Designing a minibinder for a Hortaea werneckii protein

The target is the phosphotyrosine protein phosphatase I domain-containing protein from Hortaea werneckii.

Target sequence: MPASSIIGHDVDEKVKSLPRSTLVCTVLVQRVHIAGQQRHHYRRGNFISPKSHTNSMAPTSADPAASAGRPVSVLFVCLGNICRSPMAEGVFRNVTHAGTPQQHPLIKEIDSCGTGAYHAGDSPDSRTMSVLADNGLTDYKHRARKLRTPEDFLRFDYILGMDQDNVVDIRDEAKKAAKKGLVNQEEALAKVHLYGSFGGKSQKEQVQDPYYGARDGFTIAYDQLSRFSKGLVAHIEQEAARDLGKTTA

Starting binder, the first template: QTETEMDIERQELLIKLLAYRLMVAADEGVSPEDERSRMQTISAAFETLDALEAKEEAEIERAAQ

Predicted starting complex, target first:
Amino acid sequence: MPASSIIGHDVDEKVKSLPRSTLVCTVLVQRVHIAGQQRHHYRRGNFISPKSHTNSMAPTSADPAASAGRPVSVLFVCLGNICRSPMAEGVFRNVTHAGTPQQHPLIKEIDSCGTGAYHAGDSPDSRTMSVLADNGLTDYKHRARKLRTPEDFLRFDYILGMDQDNVVDIRDEAKKAAKKGLVNQEEALAKVHLYGSFGGKSQKEQVQDPYYGARDGFTIAYDQLSRFSKGLVAHIEQEAARDLGKTTA
Amino acid sequence: QTETEMDIERQELLIKLLAYRLMVAADEGVSPEDERSRMQTISAAFETLDALEAKEEAEIERAAQ
């Protein structure tokens, strides 16, 4: 017998404590997974149309044609991309389980950037990383970058300013890109929001720049961003559910 | 890929989202009344999958003619 055998009993105890409905949900997910595998197998063997370039095996994930239920990409924006927007990104990755098998099915890409290039290439501020670590978020890595016009407006579905000055700057970049014919202005502007509008105590709640302040400014920002992340996830889920007409109560 | 196939895949994705929400909501515990409601919702989701499978099977049958 191996000297270290702790296998088995922890899994059994966790399974016993789960509601029956949770266990049946795993069966439901597995059934959807199997259907998808069988459909992919059939397409490989049986359904290649000679006319259609839509037979591409590359993910059409950049363009899954479904309106609701299509995964969305989210970009967090502040001035320098070292304090607020990296914190927002780290929290949102954690809330949505990004990069894990339990990743939220409606989330595709998550990133952050700055309206200025002041810190381009830098790691996040040590106070941001410390607050994330104090809350168990130790695997987050990022390099500061400026907002890329028009690329970020084409790639992301939600572009979220930490404060109203960020929102104004993002909207100005969208308008400049539209004047150059690089984006549709109405579509680009529709992606731009104040993050606090998604779970703030008011529609106008802002995350103040904590750069020149004491450490408790970073803790306050963390608490705000935690609330906003849950509000944004709820919003994304509500948008997806609207098309089914079957809203989970 | 047909409009029917895309609709089936969209509904399957939304069913996965439903299951995800039910599993996450259970972290705070589930009352007996809530458990019954959750099971009714899950049962409806299985019925929907049954209908989608029948629809997809019929589409495959038509394409083979």

All structures here are computed, and each effect on binding is a prediction drawn from the modelled interface rather than a measurement.

1. What does L18N/M23S do to the binder's first helix, where L18 has no steady target contact and M23 rests against target T22 and C25? Result: The pair is expected to hurt greatly, and the template stays. The variant has no reliable placement on the target. Serine probably cannot cover the surface that methionine does, although a polar residue at position 18 may also contribute.

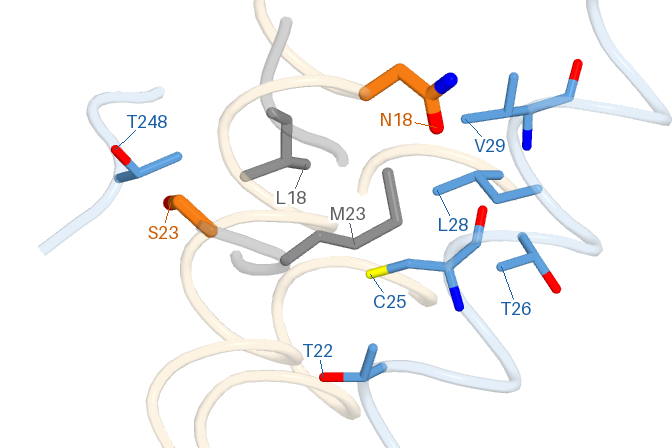
L18N/M23S laid onto the template's pose near target T22, C25 and V29, with old side chains gray, new ones orange and target residues blue. The close-ups each come from a single predicted structure, whose polar contacts are dashed; only those that persist from model to model count as bonds in the text.

2. Binder E9 touches target R39 and forms a salt bridge with target R43, while D50, in the binder's second helix, pairs with target R31. How does E9I/D50P fare? Result: It is expected to hurt badly and is dropped. No dependable bound arrangement emerges. Two acids facing arginines disappear, and proline tends to break helices, so either replacement could be responsible.

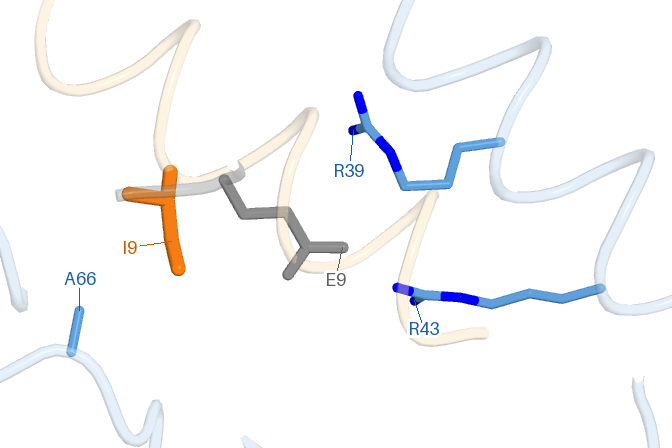
E9I laid onto the template's pose, beside target R39 and R43.

3. What follows from K16I/M23V in the first helix, given that K16 lies against target V32 and M23 against target T22 and C25? Result: The replacements are expected to hurt severely, and neither is kept. The binder's position becomes uncertain. Both new side chains are shorter and branch close to the backbone, which may cost reach and helix stability.

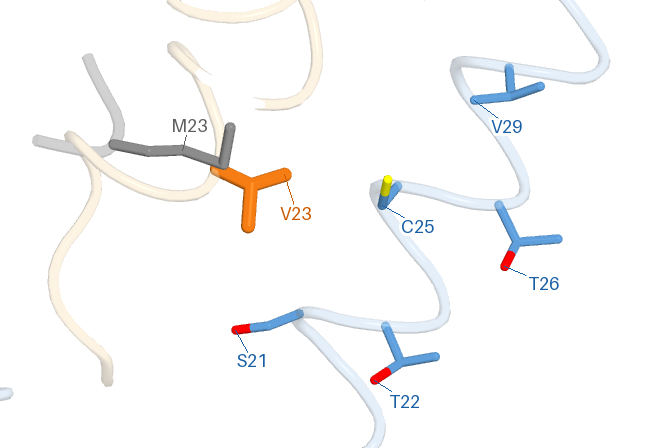
M23V with target S21, T22 and C25.

4. R21, in the binder's first helix, forms a salt bridge with target E237. What happens when R21Q makes it neutral? Result: This is expected to help, and the variant becomes the template. Q21 lies against target E237 and hydrogen-bonds to it. The binder shifts, bringing its L13 onto target R70, P105 and L106, while its E9 leaves target R39 and R43. The shorter amide may keep a polar partner for the acid while letting the helix settle against the target's loops.

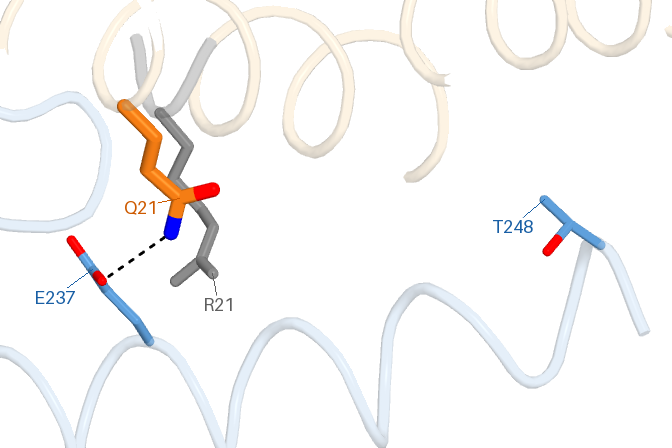
R21Q with target E237 and T248.

5. In the template's first helix, D7 touches target T247, and K16 touches target V32 and P105. What is the effect of D7N/K16L? Result: It is expected to hurt greatly, so the template stands. The variant cannot be placed with confidence. As in round 3, a branched hydrophobic residue takes the place of K16, hinting that lysine's length or charge matters, but neither round changes it alone.

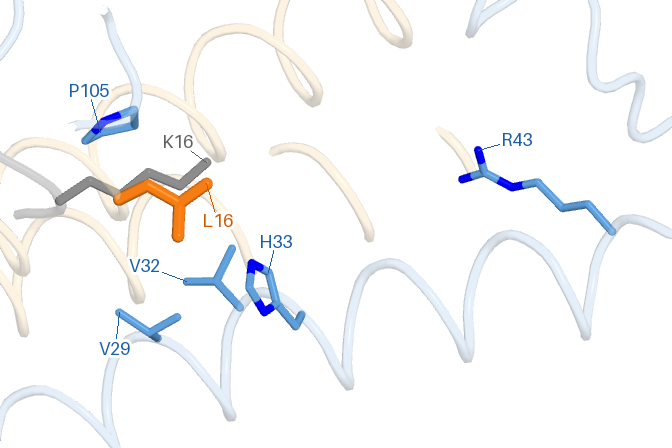
K16L among target V29, V32, H33 and P105.

6. Neither V24 in the binder's first helix nor E53 in its second has a steady target partner in this template. What does V24T/E53R bring? Result: It is expected to make little difference and is not carried forward. Binder T24 remains without a partner. R53 touches target A35 and R39 and hydrogen-bonds to the backbone of target V32. Its positive charge sits near that of R39, and binder E12 loses its salt bridge to that arginine, which may cancel the gains.

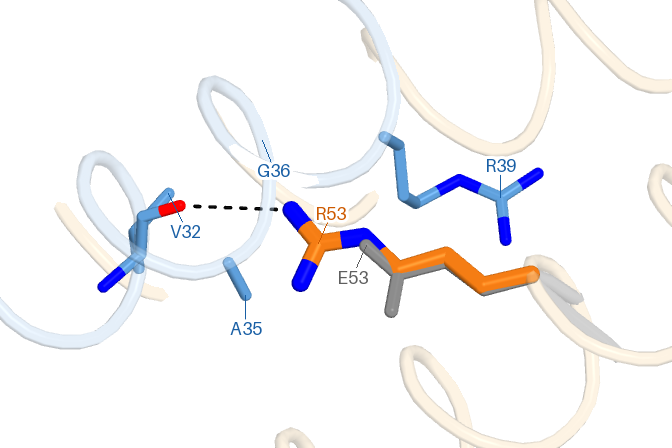
E53R near target V32, A35 and R39, with the template laid onto the variant's pose.

7. On the first helix, E12 touches target V32 and pairs with target R39, while L14 meets target L244. How does E12I/L14W compare? Result: The pair is expected to hurt and is set aside. In a shifted pose, W14 reaches target A241 as well as L244, but I12 only grazes target V32 and R39. The lost salt bridge plausibly outweighs anything the larger ring adds.

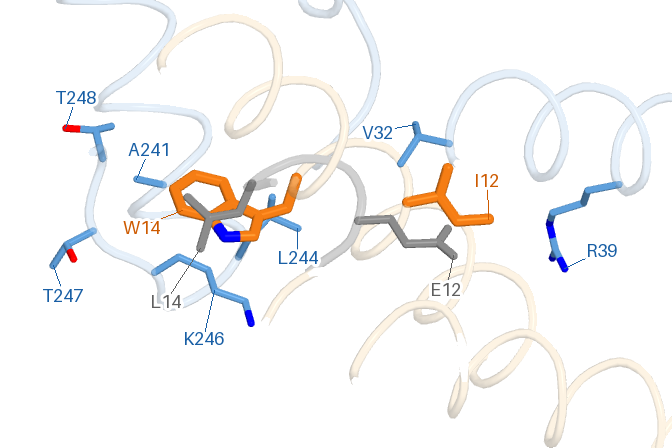
E12I/L14W with target V32, R39, A241 and L244.

8. S43 and E57, both in the binder's second helix, make no lasting contact with the target. What comes of S43E/E57R? Result: It is expected to help, and both replacements enter the template. Binder E43 forms a salt bridge with target R31, and R57 lies against target Y42. The pose shifts, adding contacts from binder M23 to target S21, T22 and H97. Giving two idle positions suitable partners probably explains the gain, though their shares cannot be separated.

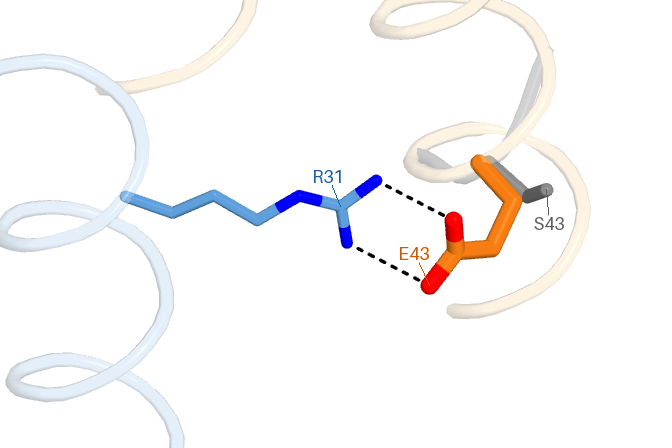
S43E and target R31, with the previous template laid onto the variant's pose.

9. Binder Q21 hydrogen-bonds to target E237, and F46, in the second helix, covers target R31 and V32. Where does Q21D/F46A lead? Result: It is expected to hurt severely and is discarded. The prediction offers no trustworthy pose. Aspartate would put a negative charge near target E237, and alanine would remove a broad hydrophobic contact, so both are plausible causes.

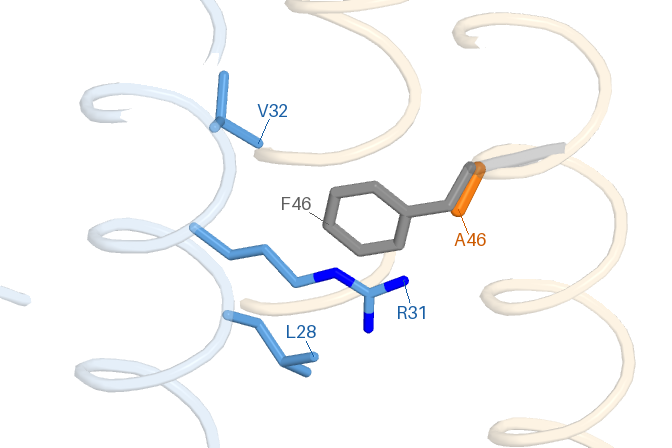
F46A laid onto the template's pose, by target L28, R31 and V32.

10. In the current template, E53 of the second helix forms a salt bridge with target R39. What does E53I do by itself? Result: This replacement is expected to hurt greatly, so E53 stays. I53 touches target A35, and the binder shifts, drawing its M23 away from target S21, T22 and H97. Since arginine is tolerated here in round 6, on an earlier template, the position may need a long polar side chain more than a particular charge.

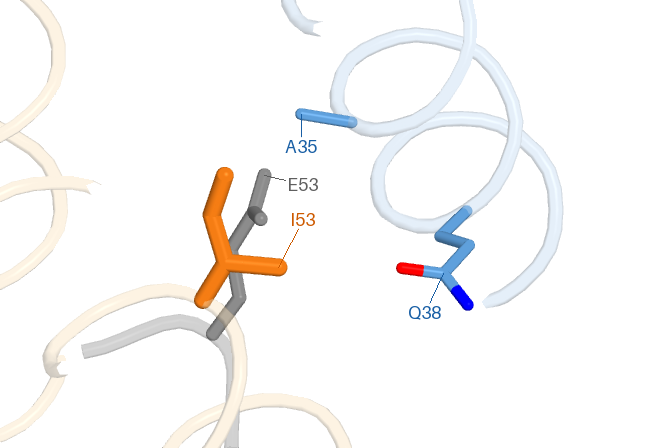
E53I near target A35 and Q38, with the template laid onto the variant's pose.

11. R10, early in the binder's first helix, lies along target L244 and T247. How does the aromatic ring of R10Y suit this spot? Result: It is expected to hurt badly, and the template keeps R10. With no reliable pose, there are no new contacts to interpret. A rigid, neutral ring may be a poor substitute for a flexible, charged chain.

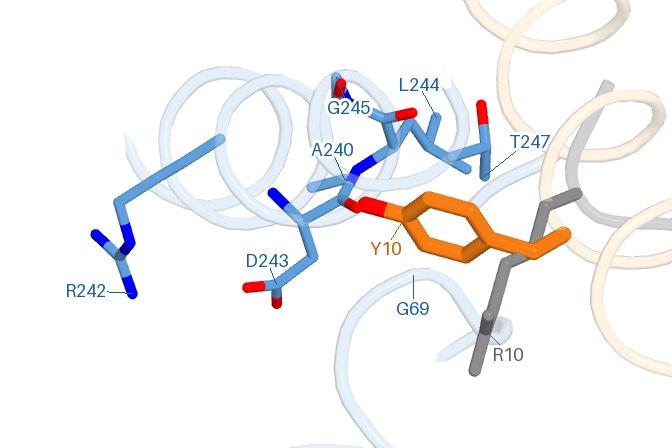
R10Y laid onto the template's pose, near target D243, L244 and T247.

12. What about M6W/I8V near the start of the first helix, where M6 has no regular target partner and I8 leans on target R39? Result: Together they are expected to hurt greatly, and neither is retained. W6 reaches target R70, while V8 scarcely brushes target R39. The binder moves, and its M23 and D27 both lose contact with target S21. The bulky ring, the shortened side chain or both may favor a poorer seating.

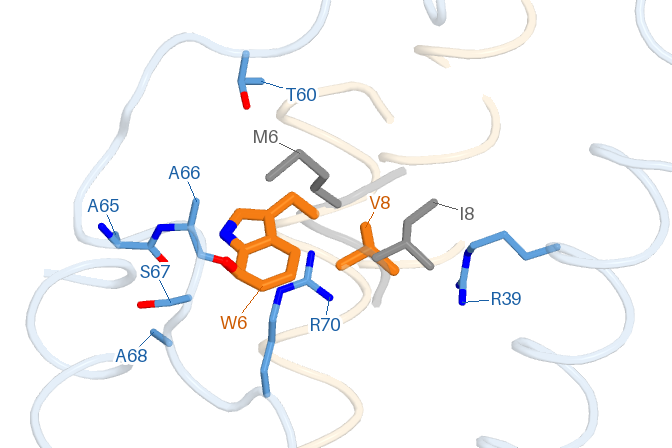
M6W/I8V with target R39, A68 and R70.

13. In the first helix, L13 nestles against target G69, P105 and L106, and L17 against target L106 and E237. How does the design respond to L13F/L17S? Result: The pair is expected to hurt severely, leaving the template as it is. No convincing complex is predicted. Phenylalanine may crowd the target's loops, while serine would strip away hydrophobic contact one helical turn along.

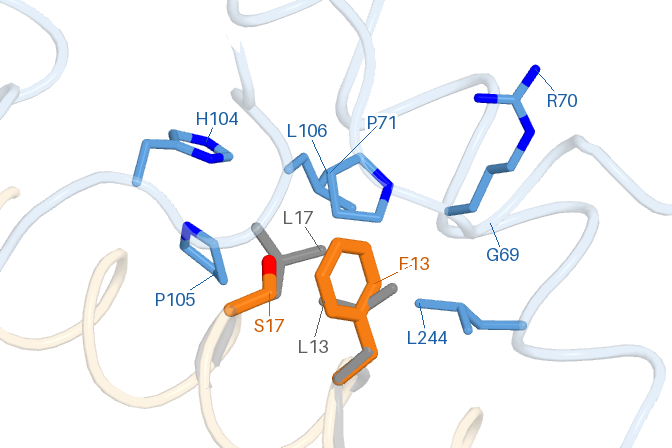
L13F/L17S laid onto the template's pose, beside target G69, P105 and L106.

14. Binder D7 only skims target T247, while E61, near the end of the second helix, hydrogen-bonds to target Y42. What does D7M/E61R change? Result: It is expected to hurt greatly and is not adopted. The binder takes a different pose, in which neither M7 nor R61 holds a steady target contact. Losing an acceptor for the tyrosine's hydrogen bond may matter, but the contacts do not fully explain such a rearrangement.

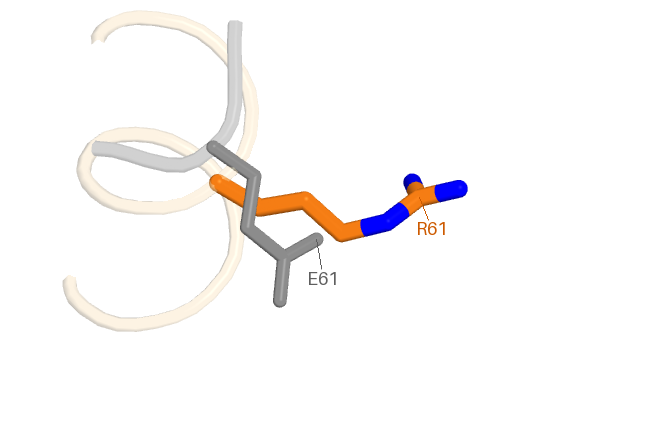
E61R, with the template laid onto the variant's pose and no target residue near enough to draw.

15. Binder R10 still touches target L244 and T247. How does an aliphatic side chain, R10L, serve there? Result: It is expected to hurt badly, and R10 remains. L10 keeps contact with target L244, but the pose shifts and binder E12 loses target V32 and R39. With tyrosine also disfavored, arginine's charge or flexible reach seems to supply something that hydrophobic contact does not.

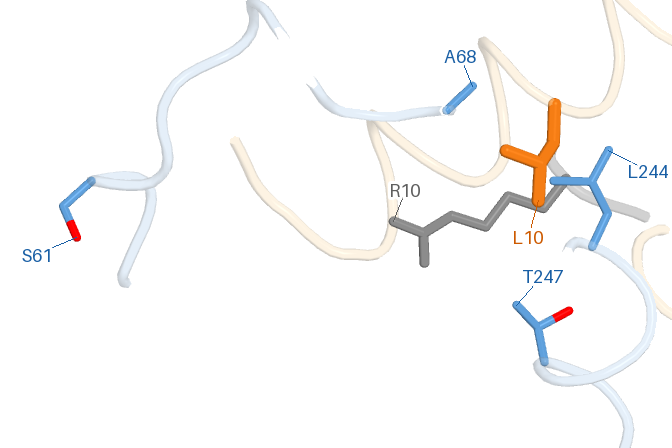
R10L with target A68, L244 and T247.

16. A26, late in the binder's first helix, makes only faint contact with target S21, and binder E61 hydrogen-bonds to target Y42. What is the effect of A26I/E61D? Result: The pair is expected to help, and both join the template. I26 rests against target S21, and D61 preserves the bond to target Y42. Binder Y20 also trades contact with target P105 for T96. Isoleucine plausibly fills space that alanine leaves open, though the shorter acid may contribute too.

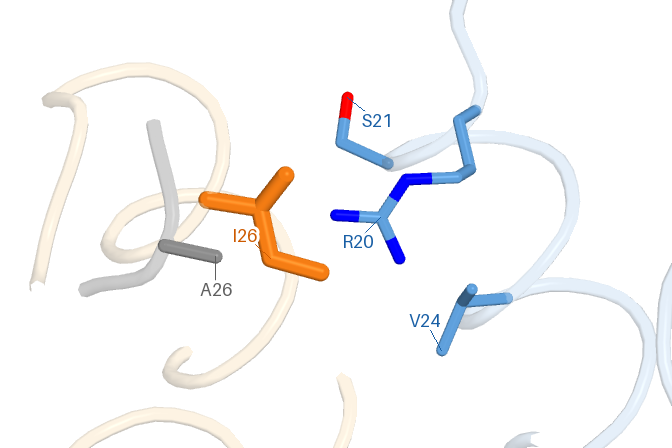
A26I with target R20, S21 and V24.

The best design overall comes from round 16 and carries R21Q/A26I/S43E/E57R/E61D. It is predicted to bind far better than the starting design, with a confidently modelled interface.

Final sequence: QTETEMDIERQELLIKLLAYQLMVAIDEGVSPEDERSRMQTIEAAFETLDALEAKERAEIDRAAQ

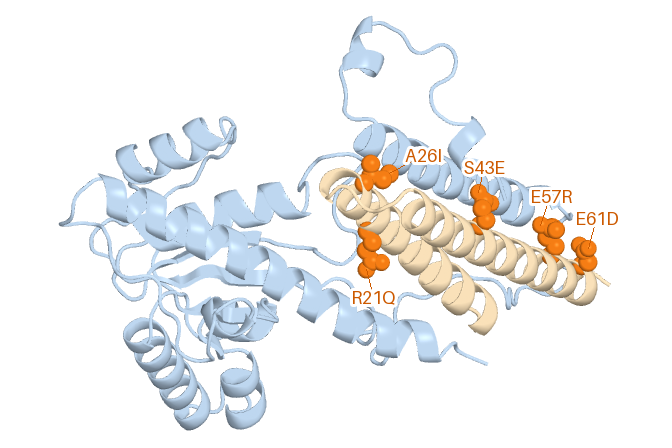
The whole final complex, with the target pale blue, the binder pale orange and the side chains of R21Q/A26I/S43E/E57R/E61D as orange spheres.

The predictions favor a binder whose two helices offer this target a hydrophobic center. Binder L13 and L17 meet the target loop at P105 and L106, binder M23 and I26 cover the area around target S21, and binder F46 lies over target R31 and V32. Binder A19, M39 and I42 surround target L28, although no round tests them.

Around that center, the predictions favor matched polar side chains. Acids at binder positions 12, 43 and 53 face target R39 and R31. Glutamine at binder position 21 is preferred to arginine opposite target E237. Arginine suits binder position 10 beside target L244, and an arginine at 57 with an acid at 61 engages target Y42.

The clearest things to avoid are tyrosine or leucine at binder position 10 and isoleucine at 53, each expected to hurt on its own. Paired replacements argue, less directly, against shrinking binder L17, M23 or F46, making E12 or K16 hydrophobic, reversing the charge at 61, or putting proline inside a helix.